# Side-chain replacements in an antibody against a KTSC domain protein

The starting design was an antibody Fv modelled against a KTSC domain-containing protein from Actinomycetes. The structures and binding effects described here, however plausible, were computed rather than measured. Numbering runs sequentially along each chain, without an antibody scheme.

Target: MNMTPVTSDNVRAVGYDHGTQVLRVTFRSGGTYDYYNVPVHLFEVMLLPHPWRRVGRQIKAHRYSRVAA

Starting design: VH: QVQLVQSGAEVKKPGASVKVSCKASGYTFTVYSINWVRQAPRQGLEWMGMILPKIDFIRYAQKFKDRVTMTRDTSTSTVYMELSSLRSEDTAVYYCARLLLVYDEEYNKNYWGQGTLVTVSS VL: DIVMTQTPLSLSVTPGQPASISCRSSESLLYSGYGSLLYWYLHKPGQPPQLLIYLVSKRYSGVPDRFSGSGSGTDFTLKISRVEAEDVGVYYCMQALLLPYTFGGGTKVEIK

The predicted pose of the binder on its target:
Amino acid sequence: MNMTPVTSDNVRAVGYDHGTQVLRVTFRSGGTYDYYNVPVHLFEVMLLPHPWRRVGRQIKAHRYSRVAA
Amino acid sequence: QVQLVQSGAEVKKPGASVKVSCKASGYTFTVYSINWVRQAPRQGLEWMGMILPKIDFIRYAQKFKDRVTMTRDTSTSTVYMELSSLRSEDTAVYYCARLLLVYDEEYNKNYWGQGTLVTVSS
Amino acid sequence: DIVMTQTPLSLSVTPGQPASISCRSSESLLYSGYGSLLYWYLHKPGQPPQLLIYLVSKRYSGVPDRFSGSGSGTDFTLKISRVEAEDVGVYYCMQALLLPYTFGGGTKVEIK
């Protein structure tokens, strides 16, 4: 899964696997999380500046797991 | 003012390829995906694929996967859709469109190109 | 792929009378936090498709209030309270939950 840097106080980078609908988010505080069943247009919003303010609440409502370092 | 301006109509023979361009203006080209949708005569609308110009993220409908290629040129704010091995059933009007509909008013925008007629005949 | 089924295939409507178009999806379009990811378009020959309704019931900018949408999950309806001559064309529902985005088969609305 390719990770793309984003302009954000909270998020360092995001990636998306369309085949599995998994959104991967690496936070600036540290830690990388996989969010499941995320529609592709939420990934598109995550590429905009300051995306966590826009859709962070919706993303956090998904099932997720921490990605091992 | 957001505009998506497509290349002109084309007439092709079966087995040939066509490359349709879509030039974007009035917004930050790299931020929003461009979708390709076609309508054949007596048929409904059909989504063909999308490209997100900021990154190498491209998805095709399975029906077209082996024949369609979508590319972009960020220096000219232009995306391209190339369809190969043309058949008569590929005769259609091809549209590029910005279909990203987010849940806030500022980003809830929908824009379409004027359409490009591709006629495939022997 | 999510299959979108529209009924009826066509409507012939007396001007000023209501019209109703049904759209059914093969899978729920409900997405928590956004509602259902369903859209309605009007396509007139020689013009690009026009977005009428997004997210089931929200009218797009410039769309007259005689257009309304309703439904949830798998069953959706577009209503035109009083059909006018400018409303003639083919109406499509579209889902945006999963790629490939898919359209219904279309409903042709014409004036009789």

The Fv sat over the target helix spanning Val40 to Leu47. Heavy Phe57 lay against target Tyr16, His18, Val40 and Phe43, while heavy Ser33, Lys54 and Tyr107 hydrogen-bonded to target Glu44, the Leu47 backbone and Arg54, respectively. Light Tyr31 covered target Pro39, Leu42 and His62. Each step was compared with the baseline, the best design up to that point.

## 1. Heavy L99F / light Y34L

Heavy L99F/light Y34L was predicted to strengthen binding and became the baseline. Light Leu34 kept the tyrosine's contact with target Gln58, and heavy position 99 had no lasting target contact either way. Heavy Tyr103 gained target Val45 while light Leu37 lost target His41, so the benefit may have been indirect.

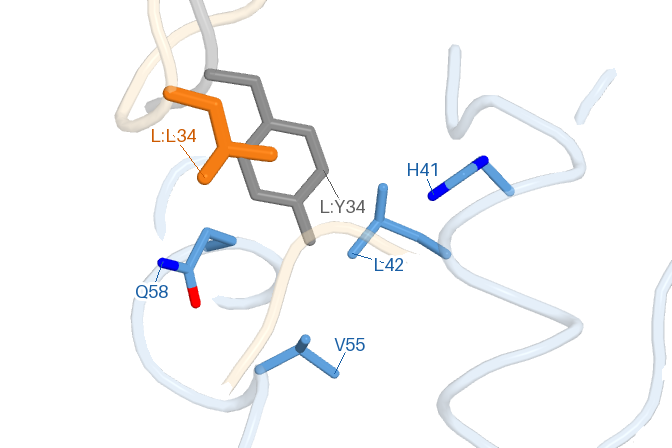
Light Y34L, with the old side chain gray, the new one orange, and target His41, Leu42, Val55 and Gln58 blue. These views use one predicted model apiece and draw its polar contacts as dashes; some don't hold up in repeat predictions, and the text doesn't count them.

## 2. Heavy L52R/R59Y

Predicted affinity was lower with heavy L52R/R59Y, so the baseline stood. Heavy Arg52 added a salt bridge to target Glu44, but heavy Tyr59 lacked the old hydrogen bond to target His18. Heavy Glu106 also lost its salt bridge to target Arg54. These losses may have outweighed the new charge pair.

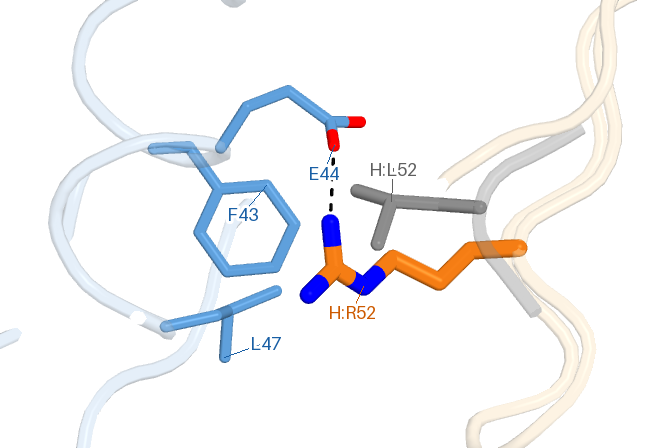
Heavy L52R beside target Phe43, Glu44 and Leu47.

## 3. Heavy V31D / light A96T

Heavy V31D/light A96T gave a better predicted binder and was carried forward. Heavy Asp31 rested on target Leu48 as valine had, and light Thr96 grazed target His41, where alanine had made no lasting contact. Some packing on target Leu48 and Gln58 disappeared elsewhere, so the contacts did not explain the gain.

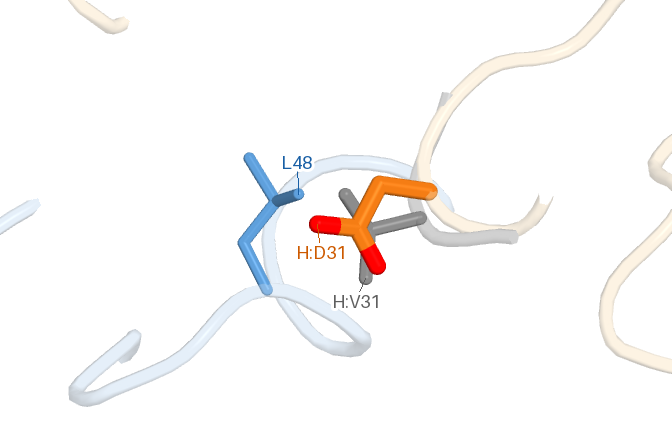
Heavy V31D beside target Leu48.

## 4. Heavy Y103T / light S32P

Heavy Y103T/light S32P was predicted to weaken binding and was dropped. Heavy Tyr103 had spanned target His41, Leu42 and Val55, whereas the shorter threonine reached only Val55. Light position 32 had no persistent contact before or after. The lost ring may have mattered in this baseline, although an effect of proline on its loop could not be excluded.

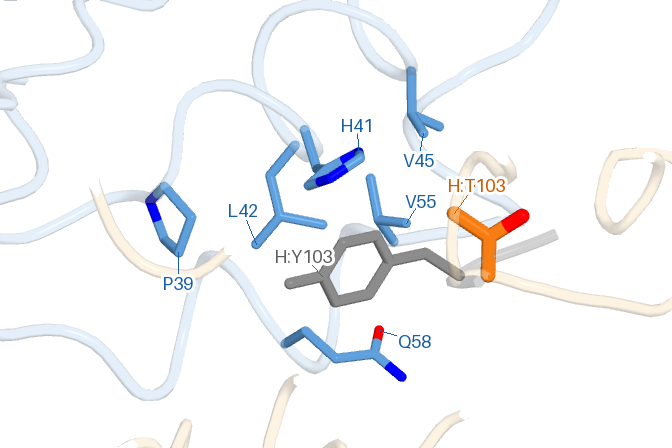
Heavy Y103T among target residues including His41, Leu42 and Val55.

## 5. Heavy S33P / light L97F

With heavy S33P/light L97F, predicted affinity was much lower, and neither replacement was kept. Heavy Pro33 touched target Glu44 but, lacking a donor, could not reproduce serine's hydrogen bond. Light Phe97 pressed more closely on target Pro39 than leucine had. That apparently could not offset the missing bond and other losses, including the salt bridge to target Arg54.

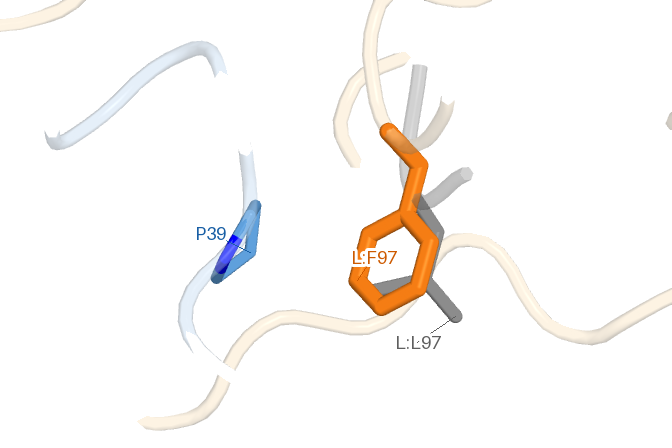
Light L97F beside target Pro39.

## 6. Heavy S33N/Y103I

Heavy S33N/Y103I made a far poorer predicted binder and was discarded. Heavy Asn33 still hydrogen-bonded to target Glu44, while heavy Ile103 kept target Val55 but exchanged His41 and Leu42 for Arg54. Preserving the hydrogen bond was therefore not enough. Its geometry, the altered packing or both may have been less favorable.

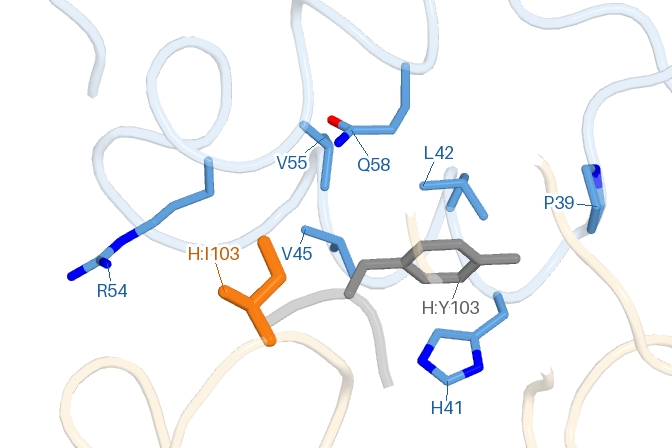
Heavy Y103I among target residues including His41, Leu42, Arg54 and Val55.

## 7. Heavy K54M/E106Y

Heavy K54M/E106Y was predicted to weaken binding sharply, leaving the baseline in place. Heavy Met54 lay against target Leu47 without lysine's hydrogen bond to the backbone. Heavy Tyr106 gave up glutamate's salt bridge to target Arg54 and found no stable partner. Removing these polar links together was a plausible cause.

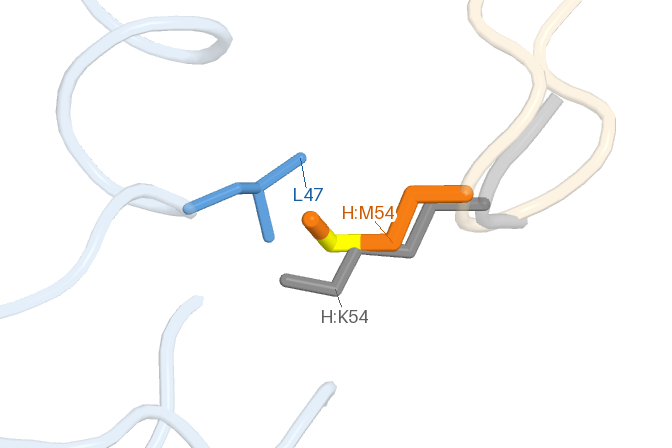
Heavy K54M beside target Leu47.

## 8. Heavy S33R / light T96N

The heavy S33R/light T96N design was expected to be a much weaker binder and was set aside. In place of serine's hydrogen bond, heavy Arg33 engaged target Glu44 through a salt bridge, packing and a backbone hydrogen bond. Light Asn96, like threonine, only brushed target His41. The contacts did not explain the drop, though stripping water from a large charged group can be costly.

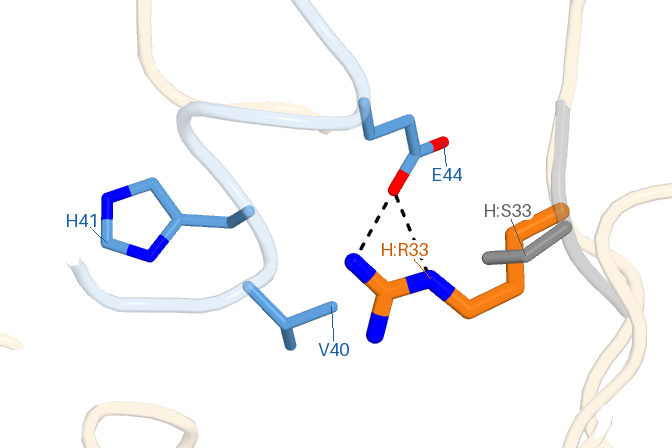
Heavy S33R beside target Val40, His41 and Glu44.

## 9. Heavy K54R/L101R

Heavy K54R/L101R lowered predicted affinity and was not retained. Heavy Arg54 touched target Leu47 but lost lysine's hydrogen bond. Heavy Arg101 kept leucine's contact with target Val45 and formed a salt bridge with Glu44. As in step 2, the bridge between heavy Glu106 and target Arg54 disappeared, suggesting another unfavorable exchange.

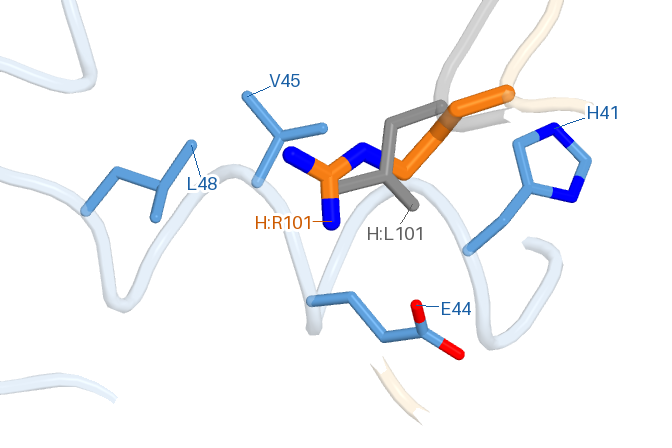
Heavy L101R beside target His41, Glu44, Val45 and Leu48.

## 10. Heavy F57R / light Y31H

Heavy F57R/light Y31H was a poorer predicted binder, so the baseline held. Heavy Arg57 hydrogen-bonded to the target Tyr16 backbone but abandoned Val40 and Phe43, a hydrophobic patch probably better suited to phenylalanine. Light His31 retained target Pro39 and His62, lost Leu42 and added a hydrogen bond to the Asn37 backbone.

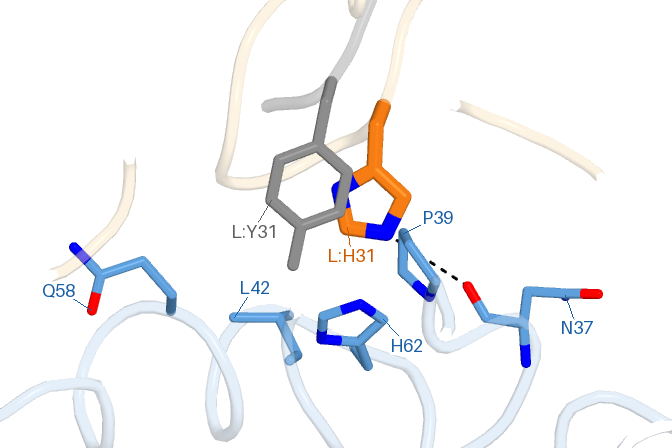
Light Y31H beside target Asn37, Pro39, Leu42, Gln58 and His62.

## 11. Heavy S33Y / light L98Q

Heavy S33Y/light L98Q was predicted to weaken binding and was left behind. Heavy Tyr33 shifted the hydrogen bond to the backbone of target Glu44 and reached Leu48. Light Gln98 traded a faint contact with target Gln21 for one with Val40. Heavy Lys54 lost its bond to target Leu47, perhaps because the bulky ring changed how the Fv sat.

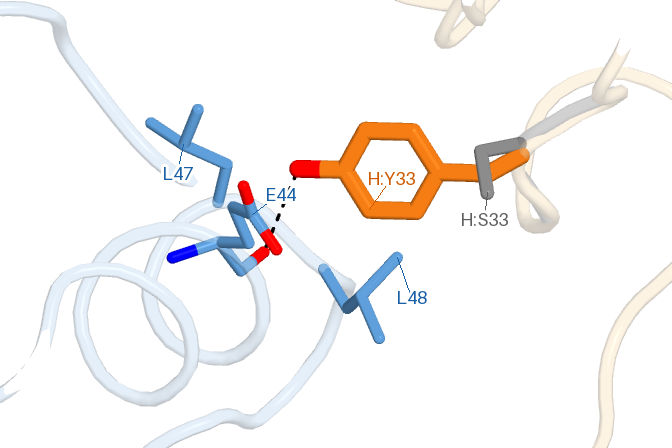
Heavy S33Y beside target Glu44, Leu47 and Leu48, with the old binder superimposed on the new pose.

## 12. Heavy D31K/P53L

Heavy D31K/P53L left predicted affinity essentially unchanged and was not adopted. Heavy Lys31 skimmed target Leu48 and Pro49, where aspartate had rested on Leu48. Heavy position 53 still had no regular partner. Tolerance of the reversal suggested that charge at heavy position 31 mattered little.

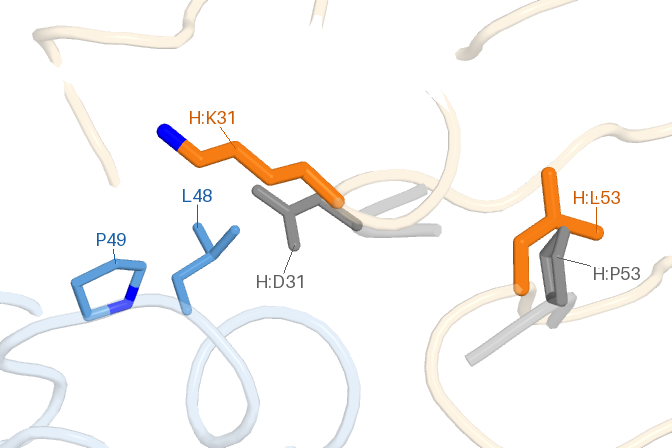
Heavy D31K/P53L with target Leu48 and Pro49.

## 13. Light Y31V/L98K

Predicted affinity was higher with light Y31V/L98K, which became the baseline. Light Val31 kept target Pro39 but surrendered Leu42 and the His62 hydrogen bond. Light Lys98 settled against target Gln21, which leucine had only grazed. The light Leu97 backbone also gained a hydrogen bond to target Gln21, light Leu37 reached target Pro39, and heavy Ile55 reached target Leu47. A closer fit by these other residues may have more than repaid the lost ring.

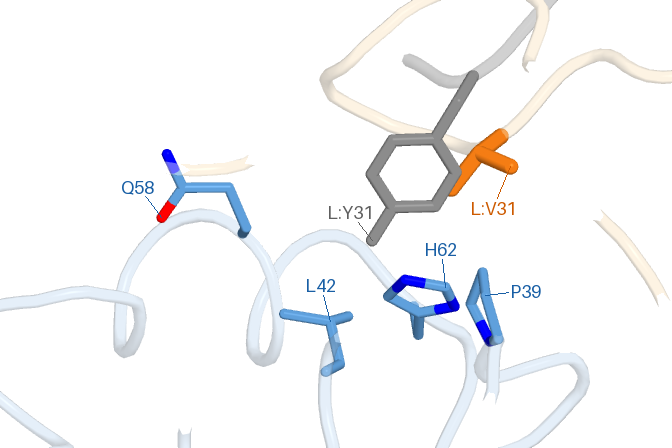
Light Y31V beside target Pro39, Leu42, Gln58 and His62.

## 14. Light S32P/K58N

Light S32P/K58N made little difference to predicted binding, and the baseline remained. Light Pro32 lay against target Ala61 just as serine had, while neither residue at light position 58 engaged the target consistently. The preserved contacts fitted the neutral outcome.

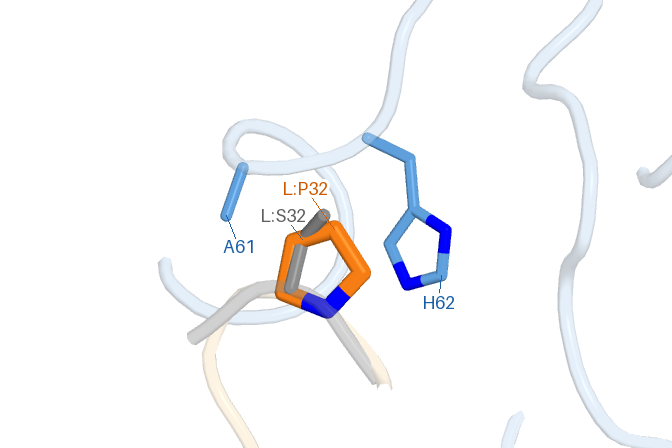
Light S32P beside target Ala61 and His62.

## 15. Heavy L52M/Y103T

Heavy L52M/Y103T was expected to bind about as well as the baseline and did not displace it. Heavy Met52 nestled against target Phe43 and Glu44, replacing leucine's faint contacts with Glu44 and Leu47. Heavy Thr103 lost all of tyrosine's packing on target His41, Leu42, Val55 and Gln58. Either methionine compensated or the ring contributed less here than its contacts implied.

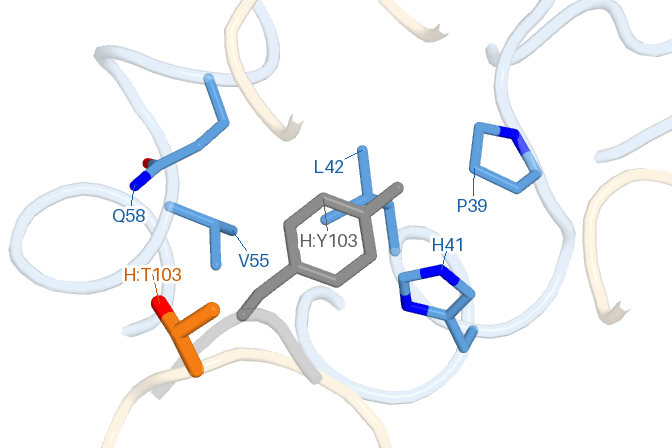
Heavy Y103T with target Pro39, His41, Leu42, Val55 and Gln58.

## 16. Heavy L52M / light S32P

With heavy L52M/light S32P, predicted affinity was about the same, and the baseline was kept. Heavy Met52 again met target Phe43 and Glu44, and light Pro32 preserved the contact with target Ala61. Methionine brought no evident gain here, which suggested that heavy Tyr103 had simply been dispensable in step 15.

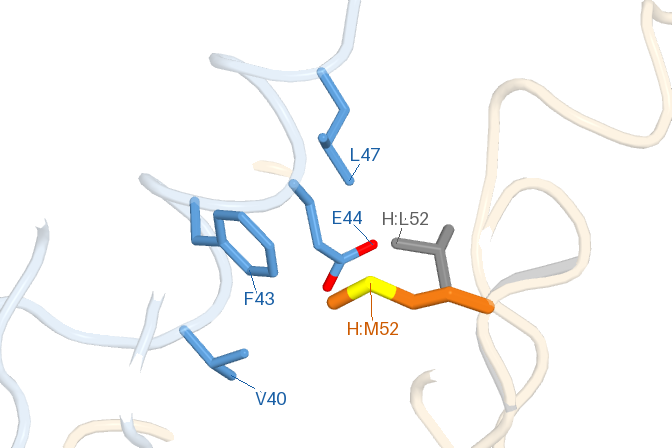
Heavy L52M beside target Val40, Phe43, Glu44 and Leu47.

## The resulting design and what the target favored

The best design combined steps 1, 3 and 13, carrying heavy V31D/L99F and light Y31V/Y34L/A96T/L98K. It was expected to be a much stronger binder than the start, with a confidently modelled interface. Because the replacements came in pairs, none could be credited alone.

Final design: VH: QVQLVQSGAEVKKPGASVKVSCKASGYTFTDYSINWVRQAPRQGLEWMGMILPKIDFIRYAQKFKDRVTMTRDTSTSTVYMELSSLRSEDTAVYYCARFLLVYDEEYNKNYWGQGTLVTVSS VL: DIVMTQTPLSLSVTPGQPASISCRSSESLLVSGLGSLLYWYLHKPGQPPQLLIYLVSKRYSGVPDRFSGSGSGTDFTLKISRVEAEDVGVYYCMQTLKLPYTFGGGTKVEIK

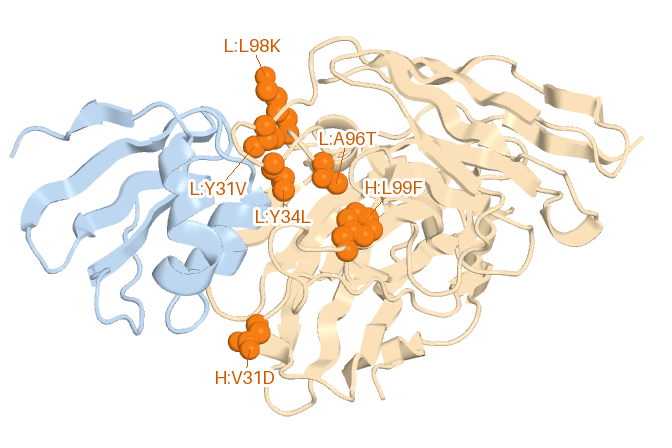
The final complex, with the target pale blue, the binder pale orange and side chains changed from the start as orange spheres.

The predictions favored keeping the heavy chain's polar links: a small hydroxyl at Ser33 for target Glu44, an amine at Lys54 for the target Leu47 backbone, and an acid at Glu106 for target Arg54, which heavy Tyr107 also held. They likewise favored designs with aromatic heavy Phe57 on target Tyr16, Val40 and Phe43, and nonpolar heavy Leu101 on target Val45.

On the light chain, compact Val31 at target Pro39 was favored together with long Lys98 at target Gln21. Heavy position 31 tolerated either charge, and the value of heavy Tyr103 appeared to depend on the rest of the design.

The predictions disfavored every pair that replaced heavy Ser33, broke the salt bridge to target Arg54 or introduced arginine beside target Glu44. On this surface they favored preserving the existing fit over adding a salt bridge to that glutamate.